Scientist: A helical methionine sits beside a strand at this site on the flagellar assembly protein FliH from Novosphingobium. Our binder is a nanobody, and numbering is sequential along each chain.

The target is: MSDLGFKIPTQGMSLFEAMAQPQGFRADARFGALPAPEPEPAPPPPSQEPAAPDPVEQAFTQGFTAGYEQALQEAQAQAQAEAAAREGLELSLTRLNAVLEEELRNRLRETVAALCESAIAPLAIDEDALVRRINAAVGMLSRADDERVIKLHPEDVKLVSPRLAAEWQVEEEAGLERGTIRIETASGGVEDGPATWRIAIAEALQQC

The starting nanobody is: EVQLVESGGGLVQAGGSLRLSCVASGIGANLGSVAWYRQPPGNERDWVATIAGTIVAYADSVKGRFTVSRDNAKNTLYLQMNSLEPEDTATYYCWDDTRKIWGQGTLVTVSS

How do they meet?

Colleague: Every structure and binding effect here is computed, with nothing measured experimentally. The binder's CDR2 surrounds that methionine, Met140, with Thr50, Ala52 and Ile55, while the backbones of its Val56 and Tyr58 pair with the target strand at Glu191 and Gly189. Its framework reaches target Glu184, Ile199, Glu203 and Gln207.

Scientist: Can you tell me whether Leu31→Phe in CDR1, with Ala59→Met in CDR2, improves affinity?

Colleague: No, predicted affinity drops. Neither residue at 31 holds a target contact, and either residue at 59 only grazes target Ser187 and Gly188. The pose shifts, but these contacts don't explain the loss.

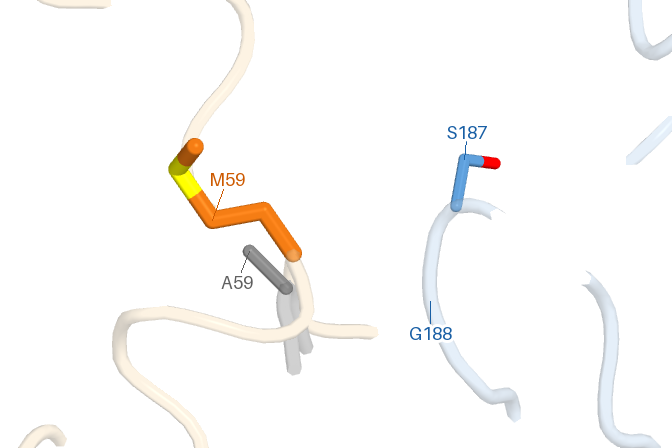
Ala59→Met near target Ser187 and Gly188, with the old side chain gray, the new one orange and target residues blue. Only one of the repeated predictions is pictured each time, with dashes for its possible hydrogen bonds; some don't hold up in repeat predictions, and the text doesn't count them.

Scientist: Is Ser33→Thr in CDR1 an upgrade?

Colleague: Yes, a predicted upgrade, and it becomes the best design so far. Neither side chain makes lasting contact with the target. The pose shifts, so the added methyl may act indirectly.

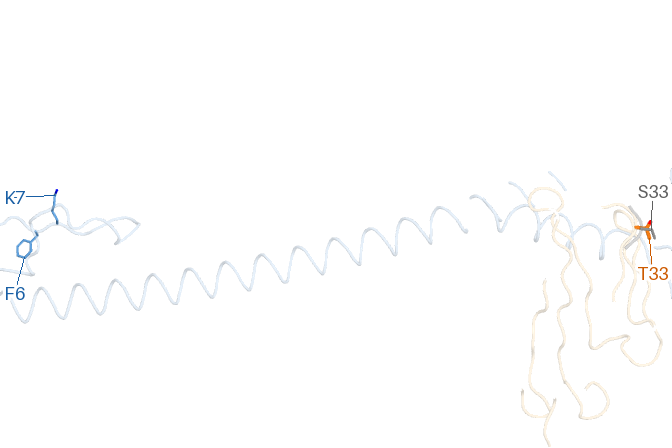
Ser33→Thr with target Phe6 and Lys7.

Scientist: Keeping Thr33, does Ala57→Ser in CDR2 represent an improvement in binding?

Colleague: No, a large predicted regression. Alanine rests against target Val190. Serine keeps that contact and adds a hydrogen bond to the backbone of target Gly189. Perhaps that bond cannot repay the cost of stripping water from a hydroxyl beside a nonpolar side chain.

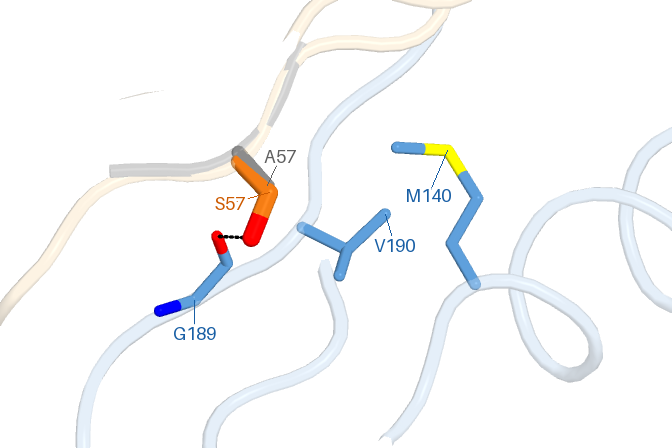
Ala57→Ser with target Met140, Gly189 and Val190.

Scientist: Would swapping the best design so far for one with Thr50→Asn and Val56→His in CDR2 improve our hit?

Colleague: No, a major setback in the predictions. Asn50 largely gives up threonine's contact with target Met140. His56 keeps the backbone bond to target Glu191, but leans on target Thr196 instead of Glu191. Either substitution could be responsible.

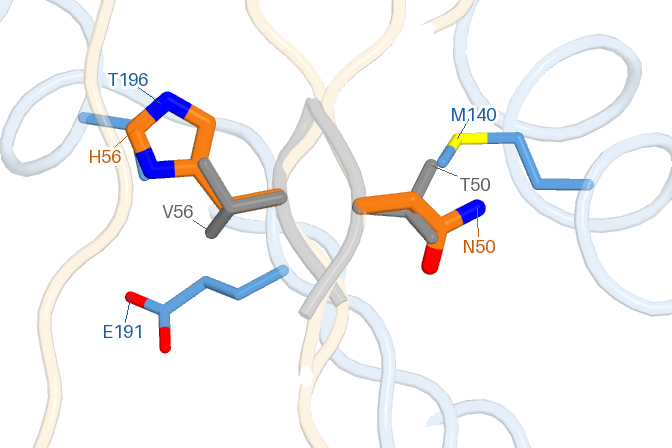
Thr50→Asn and Val56→His with target Met140, Glu191 and Thr196.

Scientist: Do Val56→Leu and Ala59→Leu, both in CDR2, improve affinity?

Colleague: No, predicted affinity drops sharply. Val56 lies against target Glu191 and Ala59 skims the target's loop, but with both leucines the binder cannot be placed reliably. Extra bulk may be the trouble, though there are no trustworthy new contacts to show it.

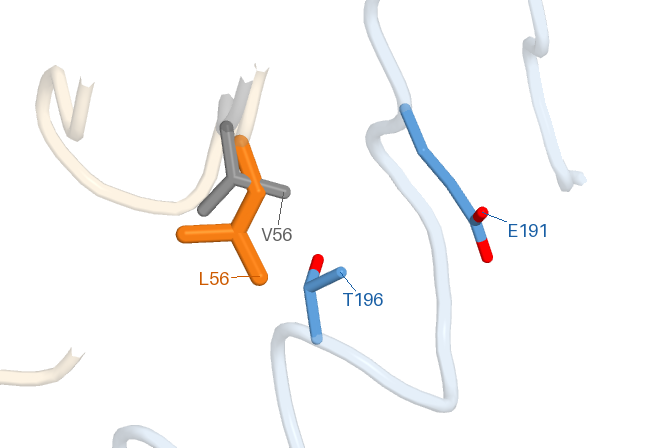
Val56→Leu with target Glu191 and Thr196.

Scientist: Is Ile55→Thr in CDR2 an upgrade?

Colleague: No, a steep computed downgrade. Isoleucine nestles among target Ala136, Ala137, Met140 and Asp192. Threonine gains hydrogen bonds to Asp192 but loses touch with Ala136. Filling this mostly nonpolar patch seems to matter more than adding polar bonds.

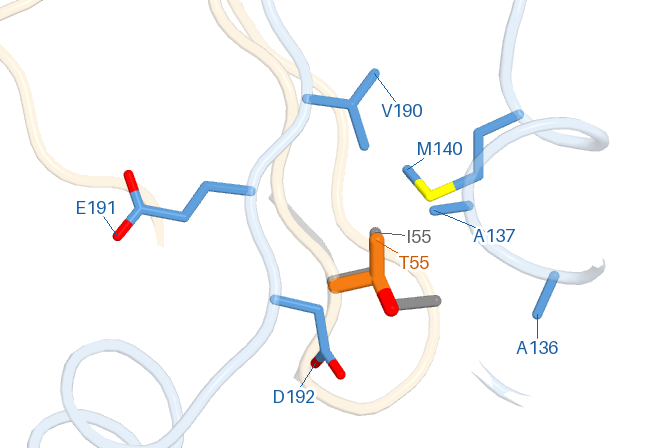
Ile55→Thr with target Ala136, Ala137, Met140 and Asp192.

Scientist: Does the CDR2 design with Ile55→Leu and Tyr58→Phe represent an improvement?

Colleague: No, a severe predicted regression. No dependable binding arrangement emerges, so the fate of Ile55's packing and Tyr58's backbone bond to target Gly189 is unclear. Moving a branch and removing a hydroxyl look conservative, yet the pair is poorly tolerated.

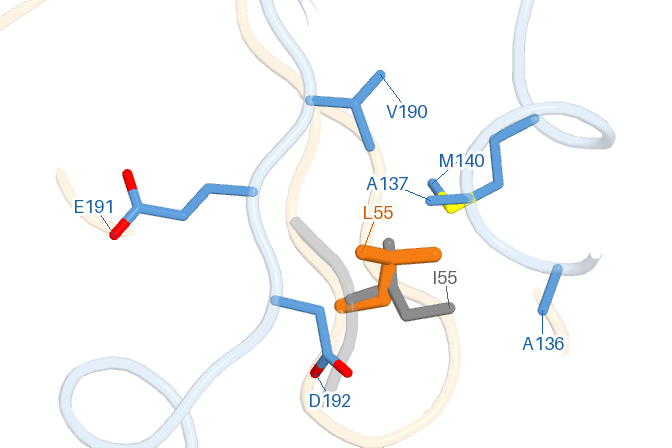
Ile55→Leu, laid onto the earlier design's pose, with target Ala136, Ala137, Met140 and Asp192.

Scientist: Would adopting Ala52→Arg in CDR2 and Thr98→Asp in CDR3 improve our hit?

Colleague: Yes, a predicted improvement, and both join Thr33 in the best design so far. Arginine preserves alanine's contact with target Met140 and reaches the backbone of target Ala136 with a hydrogen bond. Position 98 has no stable target contact before or after. Arginine's long nonpolar stem and polar tip offer a plausible explanation, but the substitutions arrive together, so neither gets sole credit.

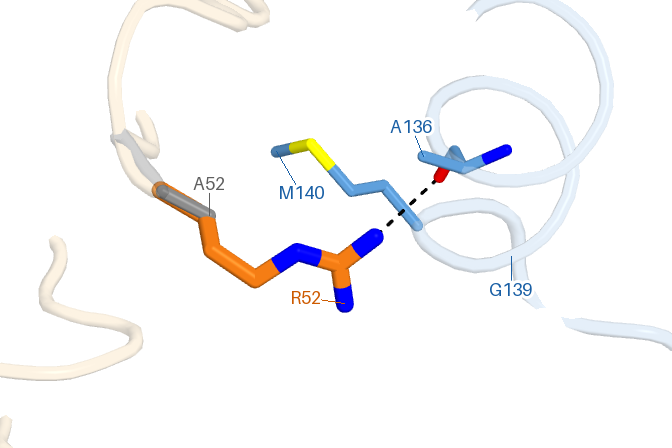
Ala52→Arg with target Ala136, Gly139 and Met140.

Scientist: From there, can you tell me whether Arg52→Ala with Ala57→Ser improves affinity?

Colleague: No, computed affinity falls a long way. Ala52 still meets target Met140 but loses the bond to Ala136, while Ser57 again touches target Val190 and bonds to Gly189. Serine alone already does great harm, so this doesn't isolate arginine's worth.

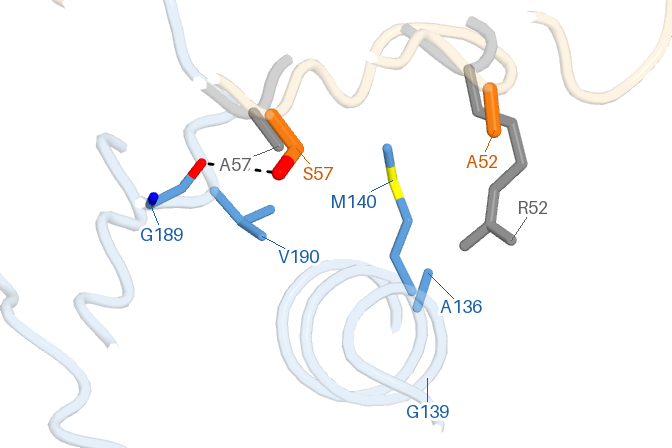
Arg52→Ala and Ala57→Ser with target Ala136, Met140, Gly189 and Val190.

Scientist: Is Ile51→Leu in CDR2 an upgrade?

Colleague: No, a predicted downgrade. Isoleucine's faint contact with target Met140 disappears, and framework Ser69 stops nestling against target Glu203. That distant loss suggests position 51 helps set how the binder sits.

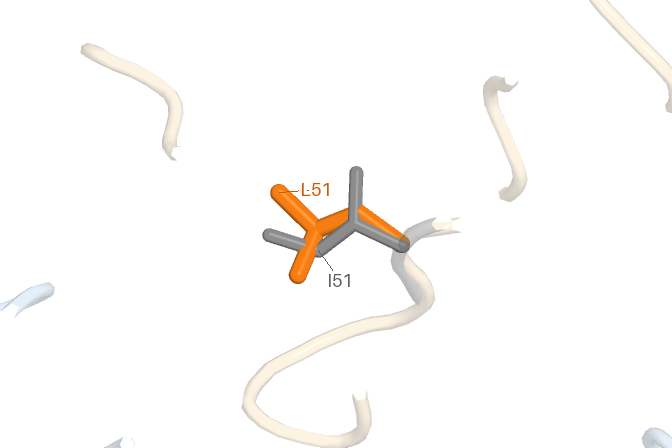
Ile51→Leu, with no target residue near enough to draw.

Scientist: Does Arg52→Ile with Ala57→Gly represent an improvement in binding?

Colleague: No, a large modelled regression. Ile52 stays against target Met140 without bonding to Ala136. Gly57, lacking alanine's methyl, merely brushes target Val190, Gly189 and Met140. Binder Val56 gains contact with target Thr196, apparently too little to compensate. Glycine may also loosen the strand.

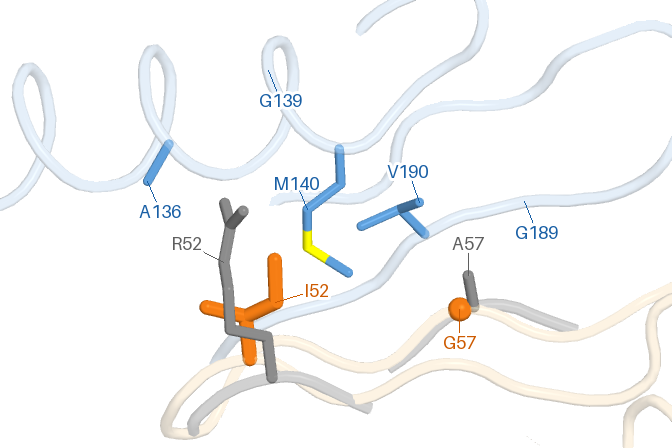
Arg52→Ile and Ala57→Gly with target Ala136, Met140, Gly189 and Val190.

Scientist: Would switching to Thr50→Asn with Ile51→Ser improve our hit?

Colleague: No, a big predicted setback. Asn50 again has only a glancing contact with target Met140, and position 51 remains at that residue's fringe. Both substitutions remove nonpolar surface near the methionine, a possible cause, though neither appears alone.

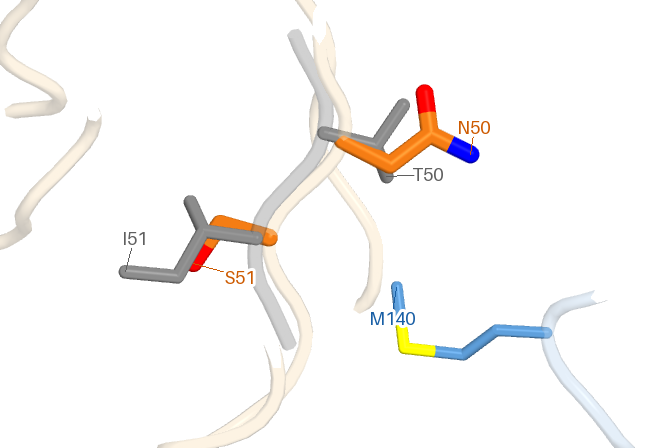
Thr50→Asn and Ile51→Ser with target Met140.

Scientist: Does Val56→Pro improve the binder's affinity?

Colleague: No, predicted affinity plunges. Proline has no backbone amide hydrogen to donate, and the pairing with target Glu191 vanishes, leaving light touches there and at Met140 and Val190. Binder Arg52 also loses its bond to target Ala136, and binder Thr54 its bonds to target Asp192 and Thr196. The strand pairing probably holds its neighbours in place.

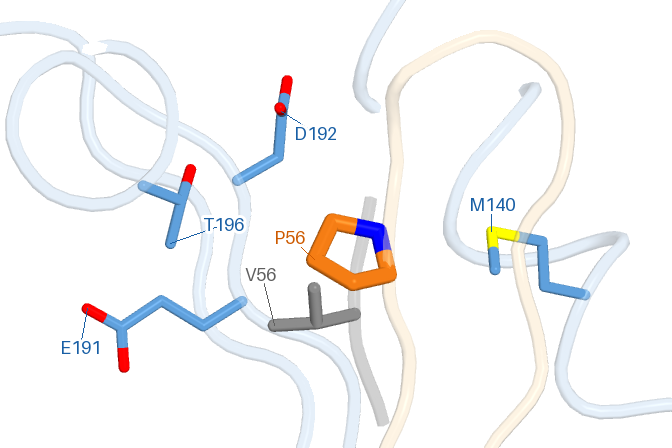
Val56→Pro with target Met140, Glu191, Asp192 and Thr196.

Scientist: Is Val56→Thr an upgrade?

Colleague: No, a computed downgrade. Threonine retains the backbone pairing with target Glu191 and adds a hydrogen bond to that residue's backbone, but valine's snug contact is gone. Their shapes are similar, so trading a methyl for a hydroxyl is the likely cost.

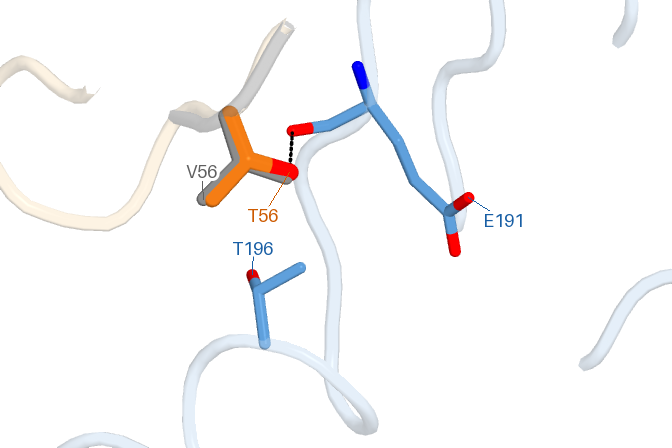
Val56→Thr with target Glu191 and Thr196.

Scientist: Does Arg52→Lys with Tyr58→Asn represent an improvement?

Colleague: No, predicted binding is neither clearly better nor worse, so the best design so far stands. Lysine keeps the contact with target Met140 but not the bond to Ala136, and Asn58 maintains the backbone bond to target Gly189. Unless the effects cancel, neither arginine's hydrogen bond nor tyrosine's ring seems essential.

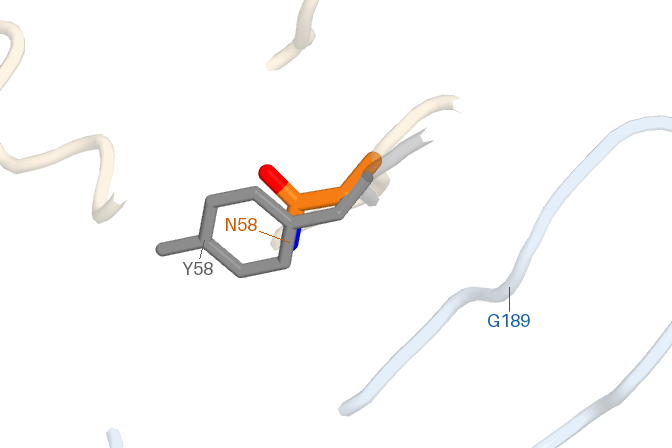
Tyr58→Asn with target Gly189.

Scientist: Would swapping in Thr54→Leu in CDR2 improve our hit?

Colleague: No, a predicted setback. Leucine still lies against target Trp197, and the backbone hydrogen bond with target Thr196 survives. Threonine's hydrogen bonds to target Asp192 and Trp197 are lost, suggesting that here a hydroxyl has well-placed partners.

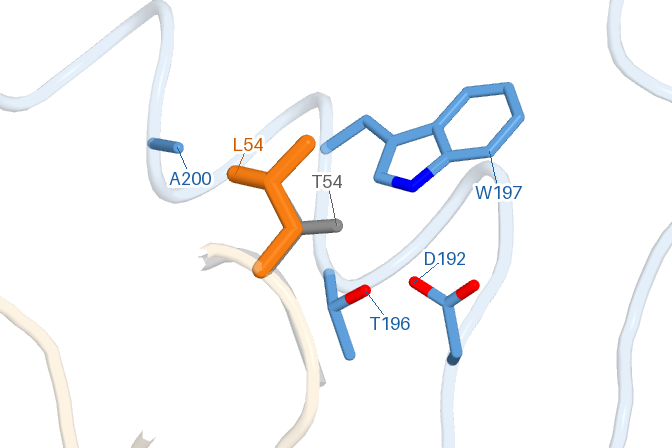
Thr54→Leu with target Asp192, Thr196, Trp197 and Ala200.

Scientist: Can you tell me whether Asn30→Gly in CDR1, with Val56→Thr, improves affinity?

Colleague: No, expected affinity drops. Position 30 has no persistent target contact either way, and Thr56 again trades close packing for a hydrogen bond at target Glu191. The result resembles Thr56 alone, with no evident rescue from glycine.

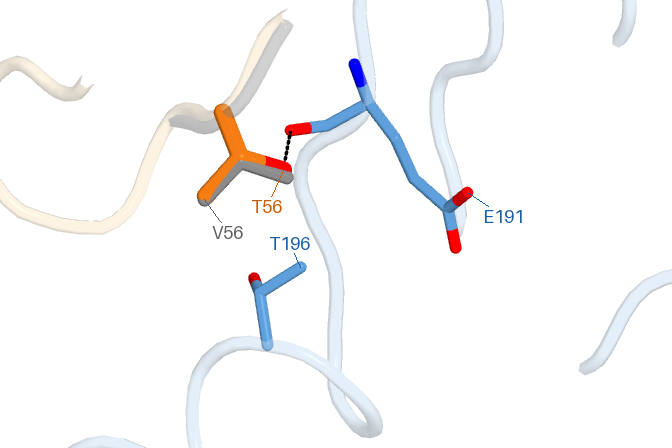
Val56→Thr beside target Glu191 and Thr196.

Scientist: Is Ile51→Val with Ile55→Gly an upgrade?

Colleague: No, a heavy predicted downgrade, and the binder's placement becomes uncertain. Valine trims a residue at the edge of target Met140, while glycine removes the side chain spanning target Ala136, Ala137, Met140 and Asp192. Emptying that patch is a plausible cause, but the two effects cannot be separated.

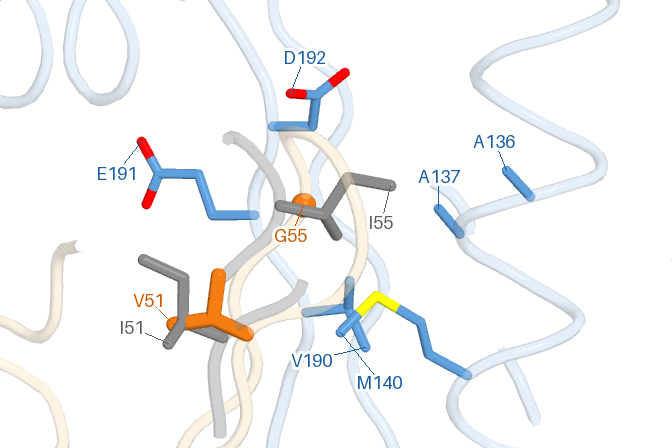
Ile51→Val and Ile55→Gly with target Ala136, Ala137, Met140 and Asp192.

Scientist: Which design is best overall?

Colleague: The one carrying Ser33→Thr, Ala52→Arg and Thr98→Asp. It is predicted to bind far better than the start, with a confidently modelled interface. Its sequence is: EVQLVESGGGLVQAGGSLRLSCVASGIGANLGTVAWYRQPPGNERDWVATIRGTIVAYADSVKGRFTVSRDNAKNTLYLQMNSLEPEDTATYYCWDDDRKIWGQGTLVTVSS

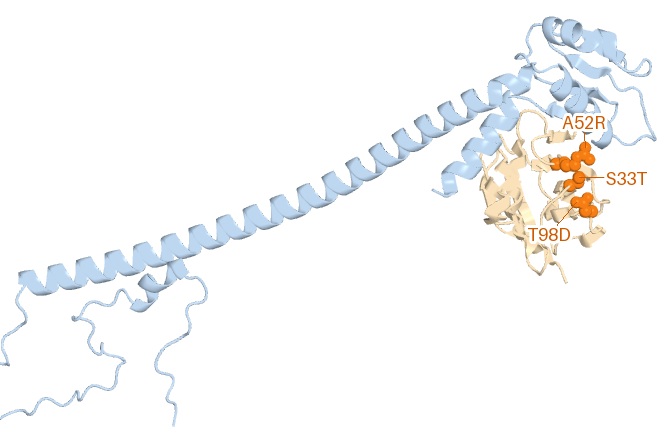
The whole final complex, with the target pale blue, the binder pale orange and side chains that differ from the start as orange spheres.

Scientist: So what does this target want from a binder?

Colleague: The predictions favor a CDR2 that pairs its backbone with target Gly189 and Glu191 while covering Met140. On the binder, that means nonpolar side chains of the right size: isoleucine at 55, valine at 56 and alanine at 57. Position 54 favors threonine, whose hydroxyl meets target Asp192 and Trp197, and Thr50 and Ile51 are best retained. Position 52 suits a long, positively charged side chain, while 58 seems to work mainly through its backbone.

The favored design also keeps Thr33 and Asp98, whose roles the contacts don't explain. Its framework Arg19 forms a salt bridge with target Glu203, supported by binder Ser69 and Tyr78, and its Asp71 and Lys74 hydrogen-bond to target Gln207.

The predictions argue against proline at 56 and against hydroxyls at 55, 56 or 57, each of which adds hydrogen bonding yet fares worse. Glycine at 55 or 57, bulk at 56 and asparagine at 50 also look risky, though that evidence comes only from paired substitutions.